# Fitting a minibinder to ribosomal RNA large subunit methyltransferase E

A tyrosine sits among charged side chains on a mostly helical face of the target, bacterial ribosomal RNA large subunit methyltransferase E. A 92-residue minibinder meets this face with its first and third helices.

Target sequence: MPKPFIVQDYYAKAAQKEGYLARSAYKLKEILSEFDIMRKGSRVLDIGASPGSWLQVASEKVGKGGLVVGVDISDIQAKAKNIISLKHDIFANDTERSIARHGLYDAVISDAAPNTSGIKDKDQALSYELVERSIELSEKYLKQGGCFVGKIFQGPDTRQLVARARKIFAKVYLTKPKASRDRSFEEYIIGINKL

Starting binder: MPRKFSKEARKVLKELARKVKELIWRIKDQPELAQDLRDAVARLEKAKGELSDDIPDKKVKAVIEVYIARAKRKLARKEEEERRRRGGGRRR

Structure prediction before any mutation:
């Protein structure tokens, strides 16, 4: 077995061993180690939360006094006393009412991606729409001073997404977690201190 | 229909889809562009109806459908916000 393949499996094995629903848990753990996104007692909105690995990590980070609200059109598997799961389409108006009911939030996080259709340009357009919607929801329901983490795919729209985020947040970073696969074009927009 | 026409039509439609995407972003800060966005969406819908179901046209059609749906959601949200603003003022 090649060494690079064994290294790529490390996070999957860690997720299984530690009870996380997916290796993507370690993407958020790495982001939280680098950026002060949330703390004990924080209220967090996780957009595109299914199956729930980011909910698990956020739930642990914010603790019993905090709250993590997950929204996805698909079933959310993560369960804890401080997790609320909303099976909703984030583009629907009634979803905004549910999100608003539990807000305002200290952090908005999203690892959302569309299901792969096999048409690259369509998948890129859908991915962009998810991130744009997450930023819109942050403009409304993220507290002043709050933080944002959103998945993007590198492409022609990246510059405009960053420019929009810079109008909302005092600082904006792009980062690629080590837990991301090397061949992936995914990165994360990190918005610090909503204006 | 000759392949040359389909290839060129797909390129033009992709450029129109980019214009729709640009308008979607600008409408947040320039709400007066809503009619321009409606017009561009109507042009995309007409052009989509002219595409075949062969594989190259099908891929362009799929991308155009995403941008049409996204534009319509943005326009509907703007209209709902305007209706609430007017309705709220009138009830008082």
């Amino acid at each position: 077995m090649p060494k690079p393949f064994i290294v790529q499996d490390y996070y999957a094995k860690a997720a299984q061993k530690e009870g996380y629903l997916a290796r993507s848990a370690y993407k958020l753990k790495e982001i939280l180690s680098e950026f002060d996104i949330m703390r004990k007692g924080s209220r967090v909105l996780d957009i595109g939360a299914s199956p729930g690995s980011w909910l698990q990590v956020a739930s642990e980070k914010v603790g019993k006094g905090g709250l993590v609200v997950g929204v996805d059109i698909s079933d959310i598997q993560a369960k804890a006393k401080n997790i609320i799961s909303l099976k909703h389409d984030i583009f629907a108006n009634d979803t905004e009412r549910s999100i608003a009911r539990h807000g305002l939030y200290d952090a908005v996080i999203s690892d959302a991606a569309p299901n792969t259709s096999g048409i690259k340009d369509k998948d890129q357009a859908l991915s962009y729409e998810l991130v744009e919607r997450s930023i819109e929801l942050s403009e409304k329901y993220l507290k002043q001073g709050g933080c944002f983490v959103g998945k993007i795919f590198q492409g022609p729209d990246t510059r405009q997404l960053v420019a929009r985020a810079r109008k909302i947040f005092a600082k904006v970073y792009l980062t690629k977690p080590k837990a991301s696969r090397d061949r992936s074009f995914e990165e994360y927009i990190i918005g610090i201190n909503k204006l | 229909m000759p392949r040359k026409f389909s290839k060129e039509a797909r390129k033009v439609l992709k450029e129109l889809a980019r214009k729709v995407k640009e308008l979607i972003w600008r409408i947040k800060d320039q709400p007066e562009l809503a009619q321009d966005l409606r017009d561009a969406v109507a042009r995309l819908e007409k052009a989509k109806g002219e595409l075949s179901d062969d594989i190259p046209d099908k891929k362009v059609k799929a991308v155009i459908e995403v941008y049409i749906a996204r534009a319509k959601r943005k326009l509907a949200r703007k209209e709902e916000e305007e209706r609430r603003r007017r309705g709220g003022g009138r009830r008082r």

All structures and outcomes here are computed rather than measured, so real binding may differ. Changes are always to the binder, and the partners a binder residue touches belong to the target.

## Candidate 1

Q: Binder K28, in helix 1, pairs with target E139 and rests against R164. In helix 3, R70 meets target Y128, E129 and E132, while R73 meets F91 and E129. How would binding shift with K28N/R70N/R73V?

A: It would likely weaken greatly. No reliable complex emerges. The neutral replacements cannot form salt bridges with the target's glutamates, a plausible shared cause.

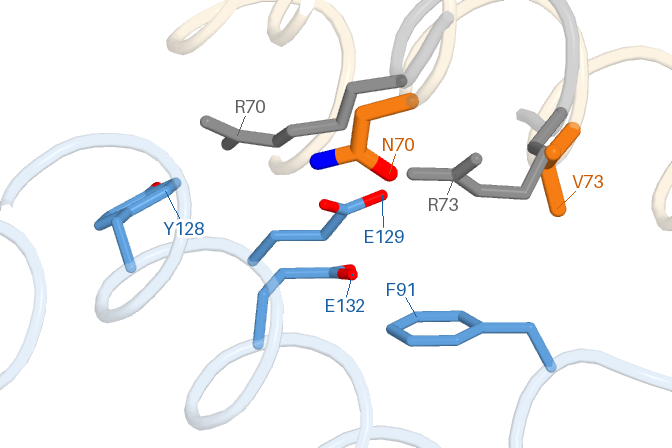
R70N and R73V are shown with old side chains gray, new ones orange, and target F91, Y128, E129 and E132 blue. Throughout, dashed lines are the polar contacts of just the one model drawn; only those that persist from model to model count as bonds in the text.

## Candidate 2

Q: Binder K21, in helix 1, pairs with target D157, as R70 and R73 do with E132 and E129. Would K21H/R70Y/R73F make a stronger or weaker binder?

A: Much weaker, by prediction, with no settled placement. Aromatic rings offer packing surface but apparently cannot replace this set of charge pairs.

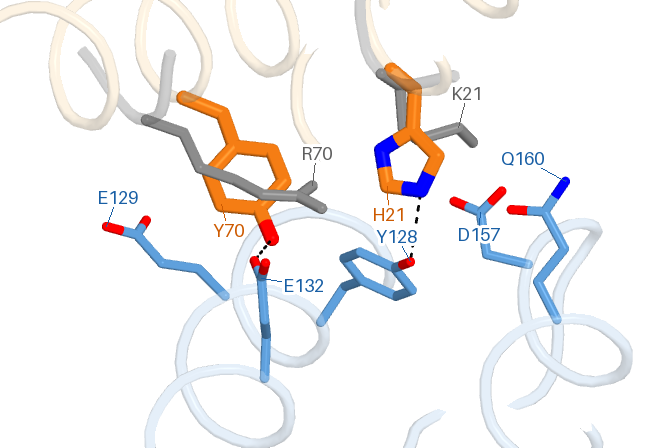
R70Y and K21H are shown with target Y128, E129, E132, D157 and Q160.

## Candidate 3

Q: In binder helix 1, I24 grazes target E132, while W25 hydrogen-bonds to Y128 and lies against it and Q160. In helix 3, K74 pairs with target E132 and E136. What does I24G/W25V/K74I do to affinity?

A: Predicted affinity decreases, and the new contacts are uncertain. Losing the ring or the charge could matter, as could glycine's tendency to loosen helices.

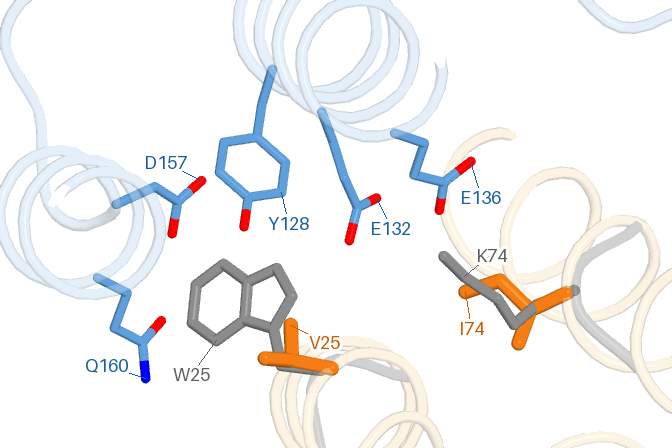
W25V and K74I are laid onto the earlier pose beside target Y128, E132, E136, D157 and Q160.

## Candidate 4

Q: Binder V66, in helix 3, nestles among target K122, A125 and L126; W25 meets Y128, and K28 pairs with E139. How does W25T/K28R/V66L bind compared with the best design so far?

A: It is expected to bind far more weakly, and its position is unresolved. Arginine preserves the charge, so suspicion falls more on the missing ring or crowding by leucine.

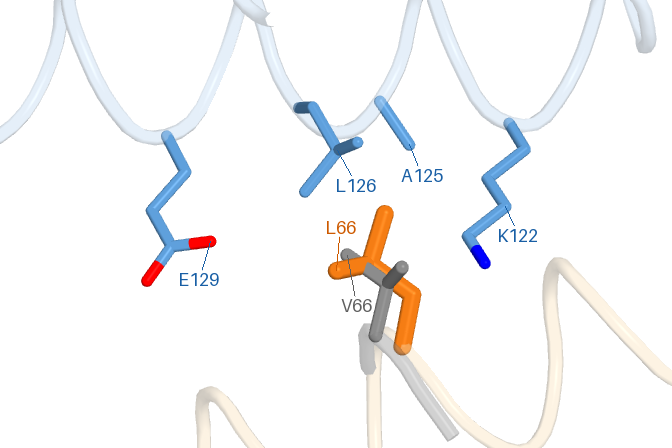
V66L is shown with target K122, A125, L126 and E129.

## Candidate 5

Q: Binder W25 covers target Y128 and Q160, whereas K46, in helix 2, has no lasting partner. Will W25V/K46R engage the target more strongly?

A: No, less strongly, according to the prediction, which offers no dependable complex. Since K46R is conservative and outside the interface, valine's shorter reach is the likelier cause.

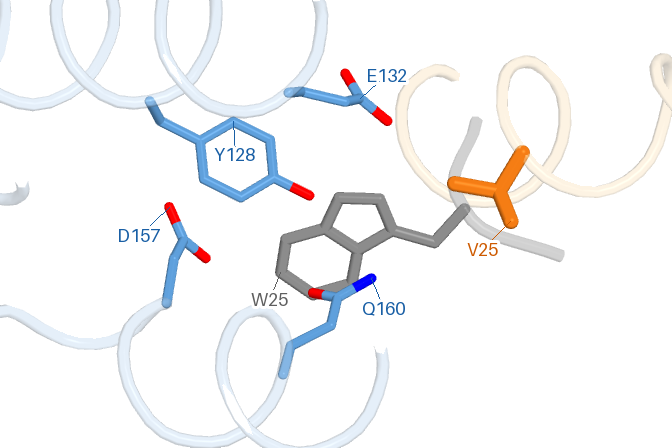
W25V is shown with target Y128, E132, D157 and Q160.

## Candidate 6

Q: Binder L13, in helix 1, has no regular partner; W25 meets target Y128, and Y67, in helix 3, touches A125. How would binding shift with L13E/W25K/Y67F?

A: It would likely weaken. No clear arrangement is predicted. Flexible lysine may substitute poorly for a flat ring, and glutamate could disturb the binder's own packing.

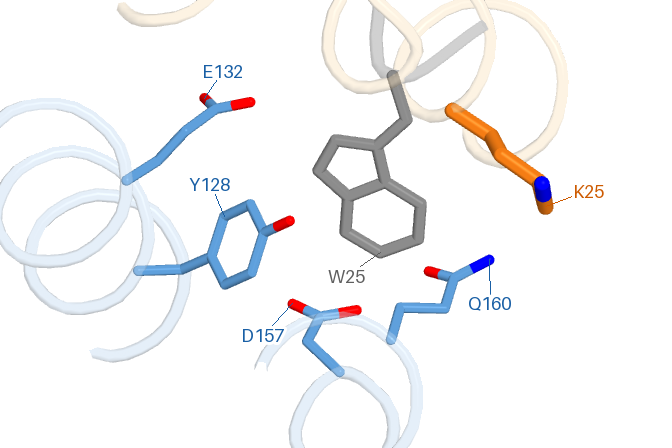
W25K is laid onto the earlier pose beside target Y128, E132, D157 and Q160.

## Candidate 7

Q: Binder K14, in helix 1, lacks a consistent partner, I24 brushes target E132, and R73 meets F91 and E129. Would K14R/I24V/R73Q make a stronger or weaker binder?

A: Weaker, by prediction, with uncertain docking. Glutamine cannot keep the salt bridge to target E129, which may matter more than the two conservative changes.

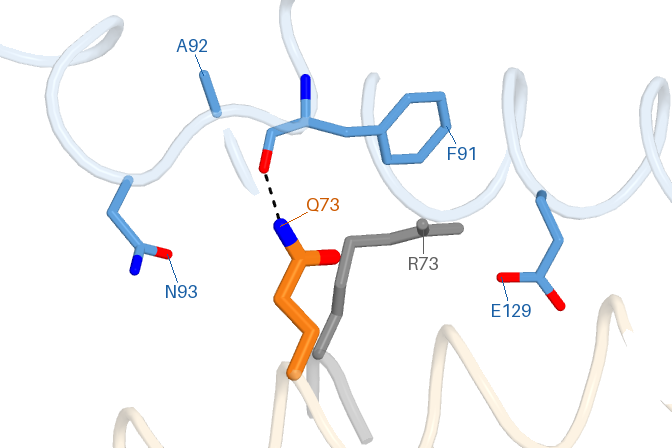
R73Q is shown with target F91, A92, N93 and E129.

## Candidate 8

Q: Binder V66 sits against target K122, A125 and L126, and K74 pairs with E132 and E136. What does V66K/K74F do to affinity?

A: Predicted affinity decreases sharply, leaving no trustworthy complex. Both changes look mismatched: a charge enters a largely nonpolar patch, and a nonpolar ring faces acids.

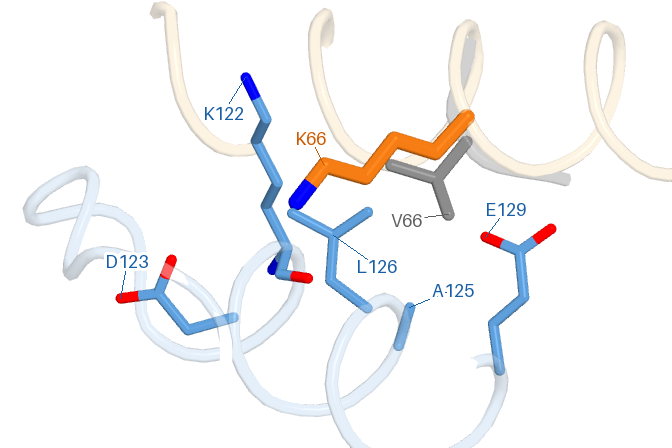
V66K is laid onto the earlier pose beside target K122, D123, A125, L126 and E129.

## Candidate 9

Q: Binder R77, in helix 3, pairs with target E96 and hydrogen-bonds to the F91 backbone, near R133; W25 meets Y128. How does W25V/R77E compare with the best design so far?

A: It is expected to bind more weakly, with no clear placement. Glutamate might repel target E96, but the loss of tryptophan could also explain the result.

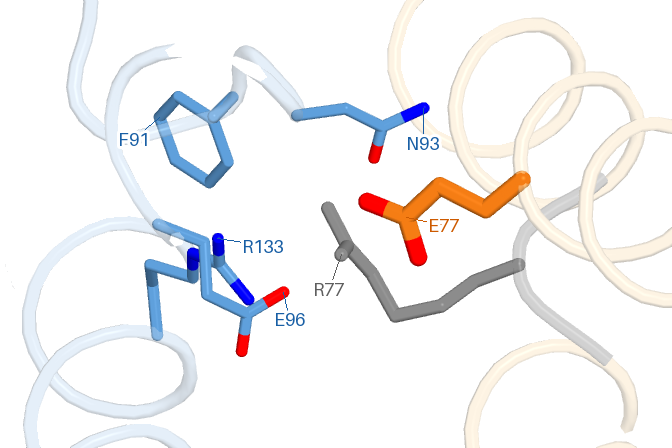
R77E is shown with target F91, N93, E96 and R133.

## Candidate 10

Q: Binder D54 lies in a loop without a lasting partner, while W25 meets target Y128 and R77 pairs with E96. Will W25V/D54K/R77K engage the target more strongly?

A: No, far less strongly in the prediction, and the contacts cannot be read. The missing ring is again suspect, perhaps compounded by the loop's charge reversal; R77K cannot be judged separately.

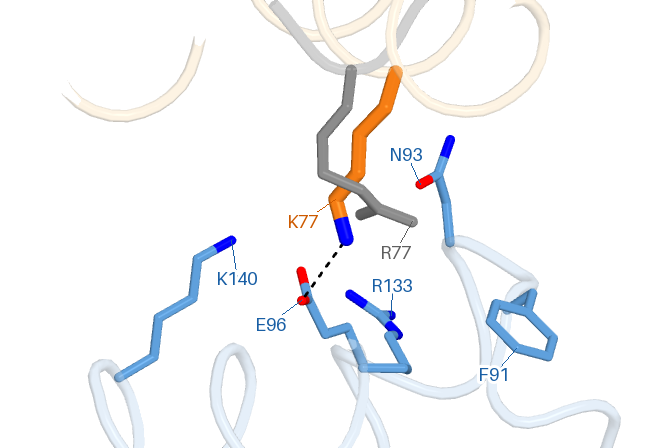
R77K is shown with target F91, N93, E96, R133 and K140.

## Candidate 11

Q: The best design so far is still the start. Binder W25 meets target Y128 and Q160, R70 meets Y128, E129 and E132, and A76, in helix 3, has no regular partner. How would binding shift with W25Y/R70M/A76D?

A: It would probably strengthen, and all three changes carry forward. Y25 keeps the packing against target Y128 and Q160 and hydrogen-bonds to D157. M70 lies against Y128 and E129 without the salt bridge, D76 stays unengaged, and binder R77 loses its bond to F91. A polar ring and a flexible nonpolar chain may suit the surface around Y128, though neither is tested alone.

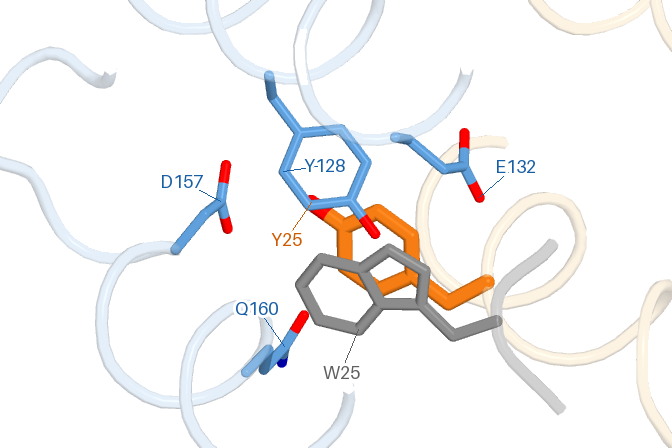
W25Y is shown with target Y128, E132, D157 and Q160.

## Candidate 12

Q: Binder K28 pairs with target E139 but lies against positive R164, and neighbouring D29 skims K167. Binder R77 now meets target R133 and E136. Would K28R/D29Y/R77K make a stronger or weaker binder?

A: Much stronger, by prediction, so all three are kept. R28 bridges target E132 and E139 and touches E136, Y29 hydrogen-bonds to E139, and K77 bonds with N93 and E96. Binder Y25 trades its Y128 packing and D157 bond for target R164, K21 gains Y128 and R164, and K74 releases E132. Arginine's broad charged tip plausibly suits the clustered glutamates, but the credit is shared.

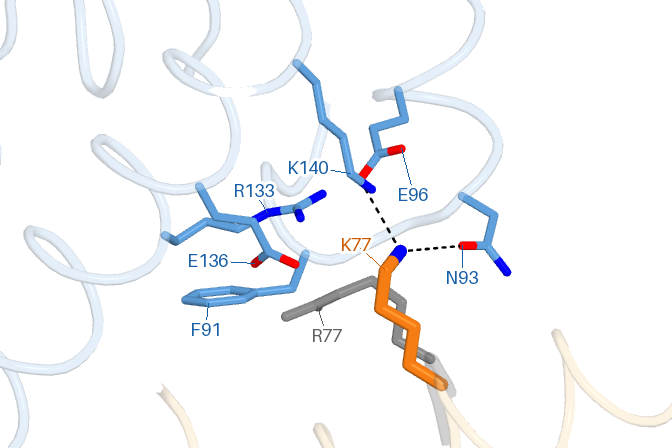
R77K is shown with target F91, N93, E96, R133, E136 and K140.

## Candidate 13

Q: Binder K77 bonds with target N93 and E96; F5, in helix 1, and loop residue D54 have no lasting partners. What does F5Q/D54L/K77R do to affinity?

A: Predicted affinity decreases sharply. R77 switches to target E136, while Q5 and L54 remain unengaged. Binder K21 and Y25 lose their recent gains, and R28 approaches positive target R164. The changes outside the interface may shift helix 1 by disturbing the fold.

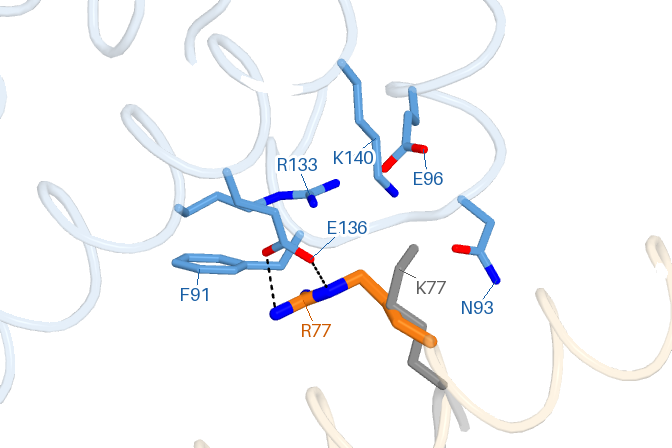
K77R is shown with target F91, N93, E96, R133, E136 and K140.

## Candidate 14

Q: Binder K77 still meets target N93 and E96, and G49, in helix 2, has no regular partner. How does G49A/K77R compare with the best design so far?

A: It is expected to bind more tightly, and both changes stay. R77 rests against target F91 and R133 and pairs with E136, while binder E80 reaches N93. A49 remains unengaged but may steady its helix. K77R also appears in candidate 13, so its companions probably decide the difference.

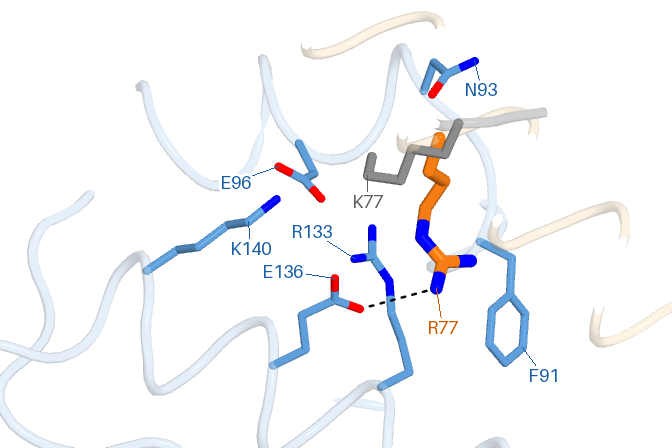
K77R is shown beside target F91, N93, E96, R133, E136 and K140.

## Candidate 15

Q: In binder helix 3, A62 only brushes target I119 and K122, and E81 pairs with K140 near E96 and E136. Will A62I/E81D engage the target more strongly?

A: No, far less strongly in the prediction, with no reliable complex. Isoleucine may crowd the interface, or the shorter aspartate may fail to reach target K140.

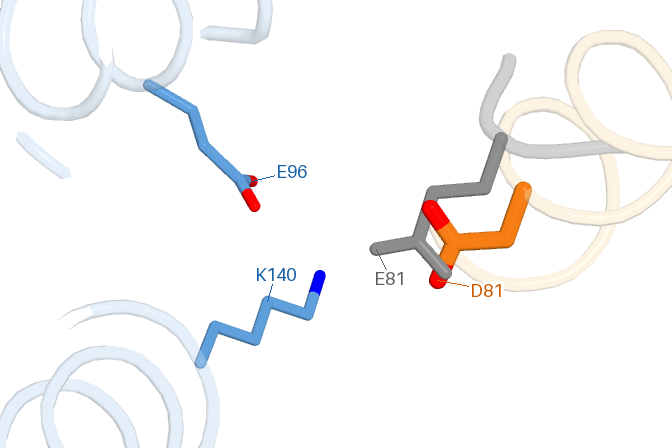
E81D is shown with target E96 and K140.

## What the target favors

Candidate 14 is the overall best, predicted to bind far better than the start. It carries W25Y/K28R/D29Y/G49A/R70M/A76D, with position 77 back at arginine.

Final binder: MPRKFSKEARKVLKELARKVKELIYRIRYQPELAQDLRDAVARLEKAKAELSDDIPDKKVKAVIEVYIAMAKRKLDRKEEEERRRRGGGRRR

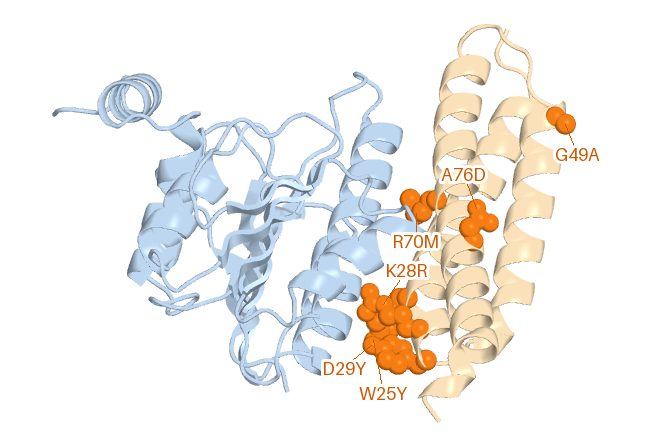
The final complex shows the target in pale blue and the binder in pale orange, with side chains that differ from the start as orange spheres.

The predictions favor long positive side chains facing the target's acids: binder K21 at D157, R28 at E132 and E139, R73 at E129, and K74 and R77 at E136. Lysine also serves at 77, and binder E81 complements target K140.

They also favor tyrosines at binder positions 25 and 29, for packing and hydrogen bonding respectively, and uncharged V63, V66, Y67 and M70 along the target helix from D121 to E129.

Because changes always come in groups, the warnings are inferences. The predictions disfavor losing the ring at binder position 25, removing the charge at 73 or 74, enlarging 62 or 66, and shortening 81. Even positions outside the interface deserve care, since they may hold the helices in place.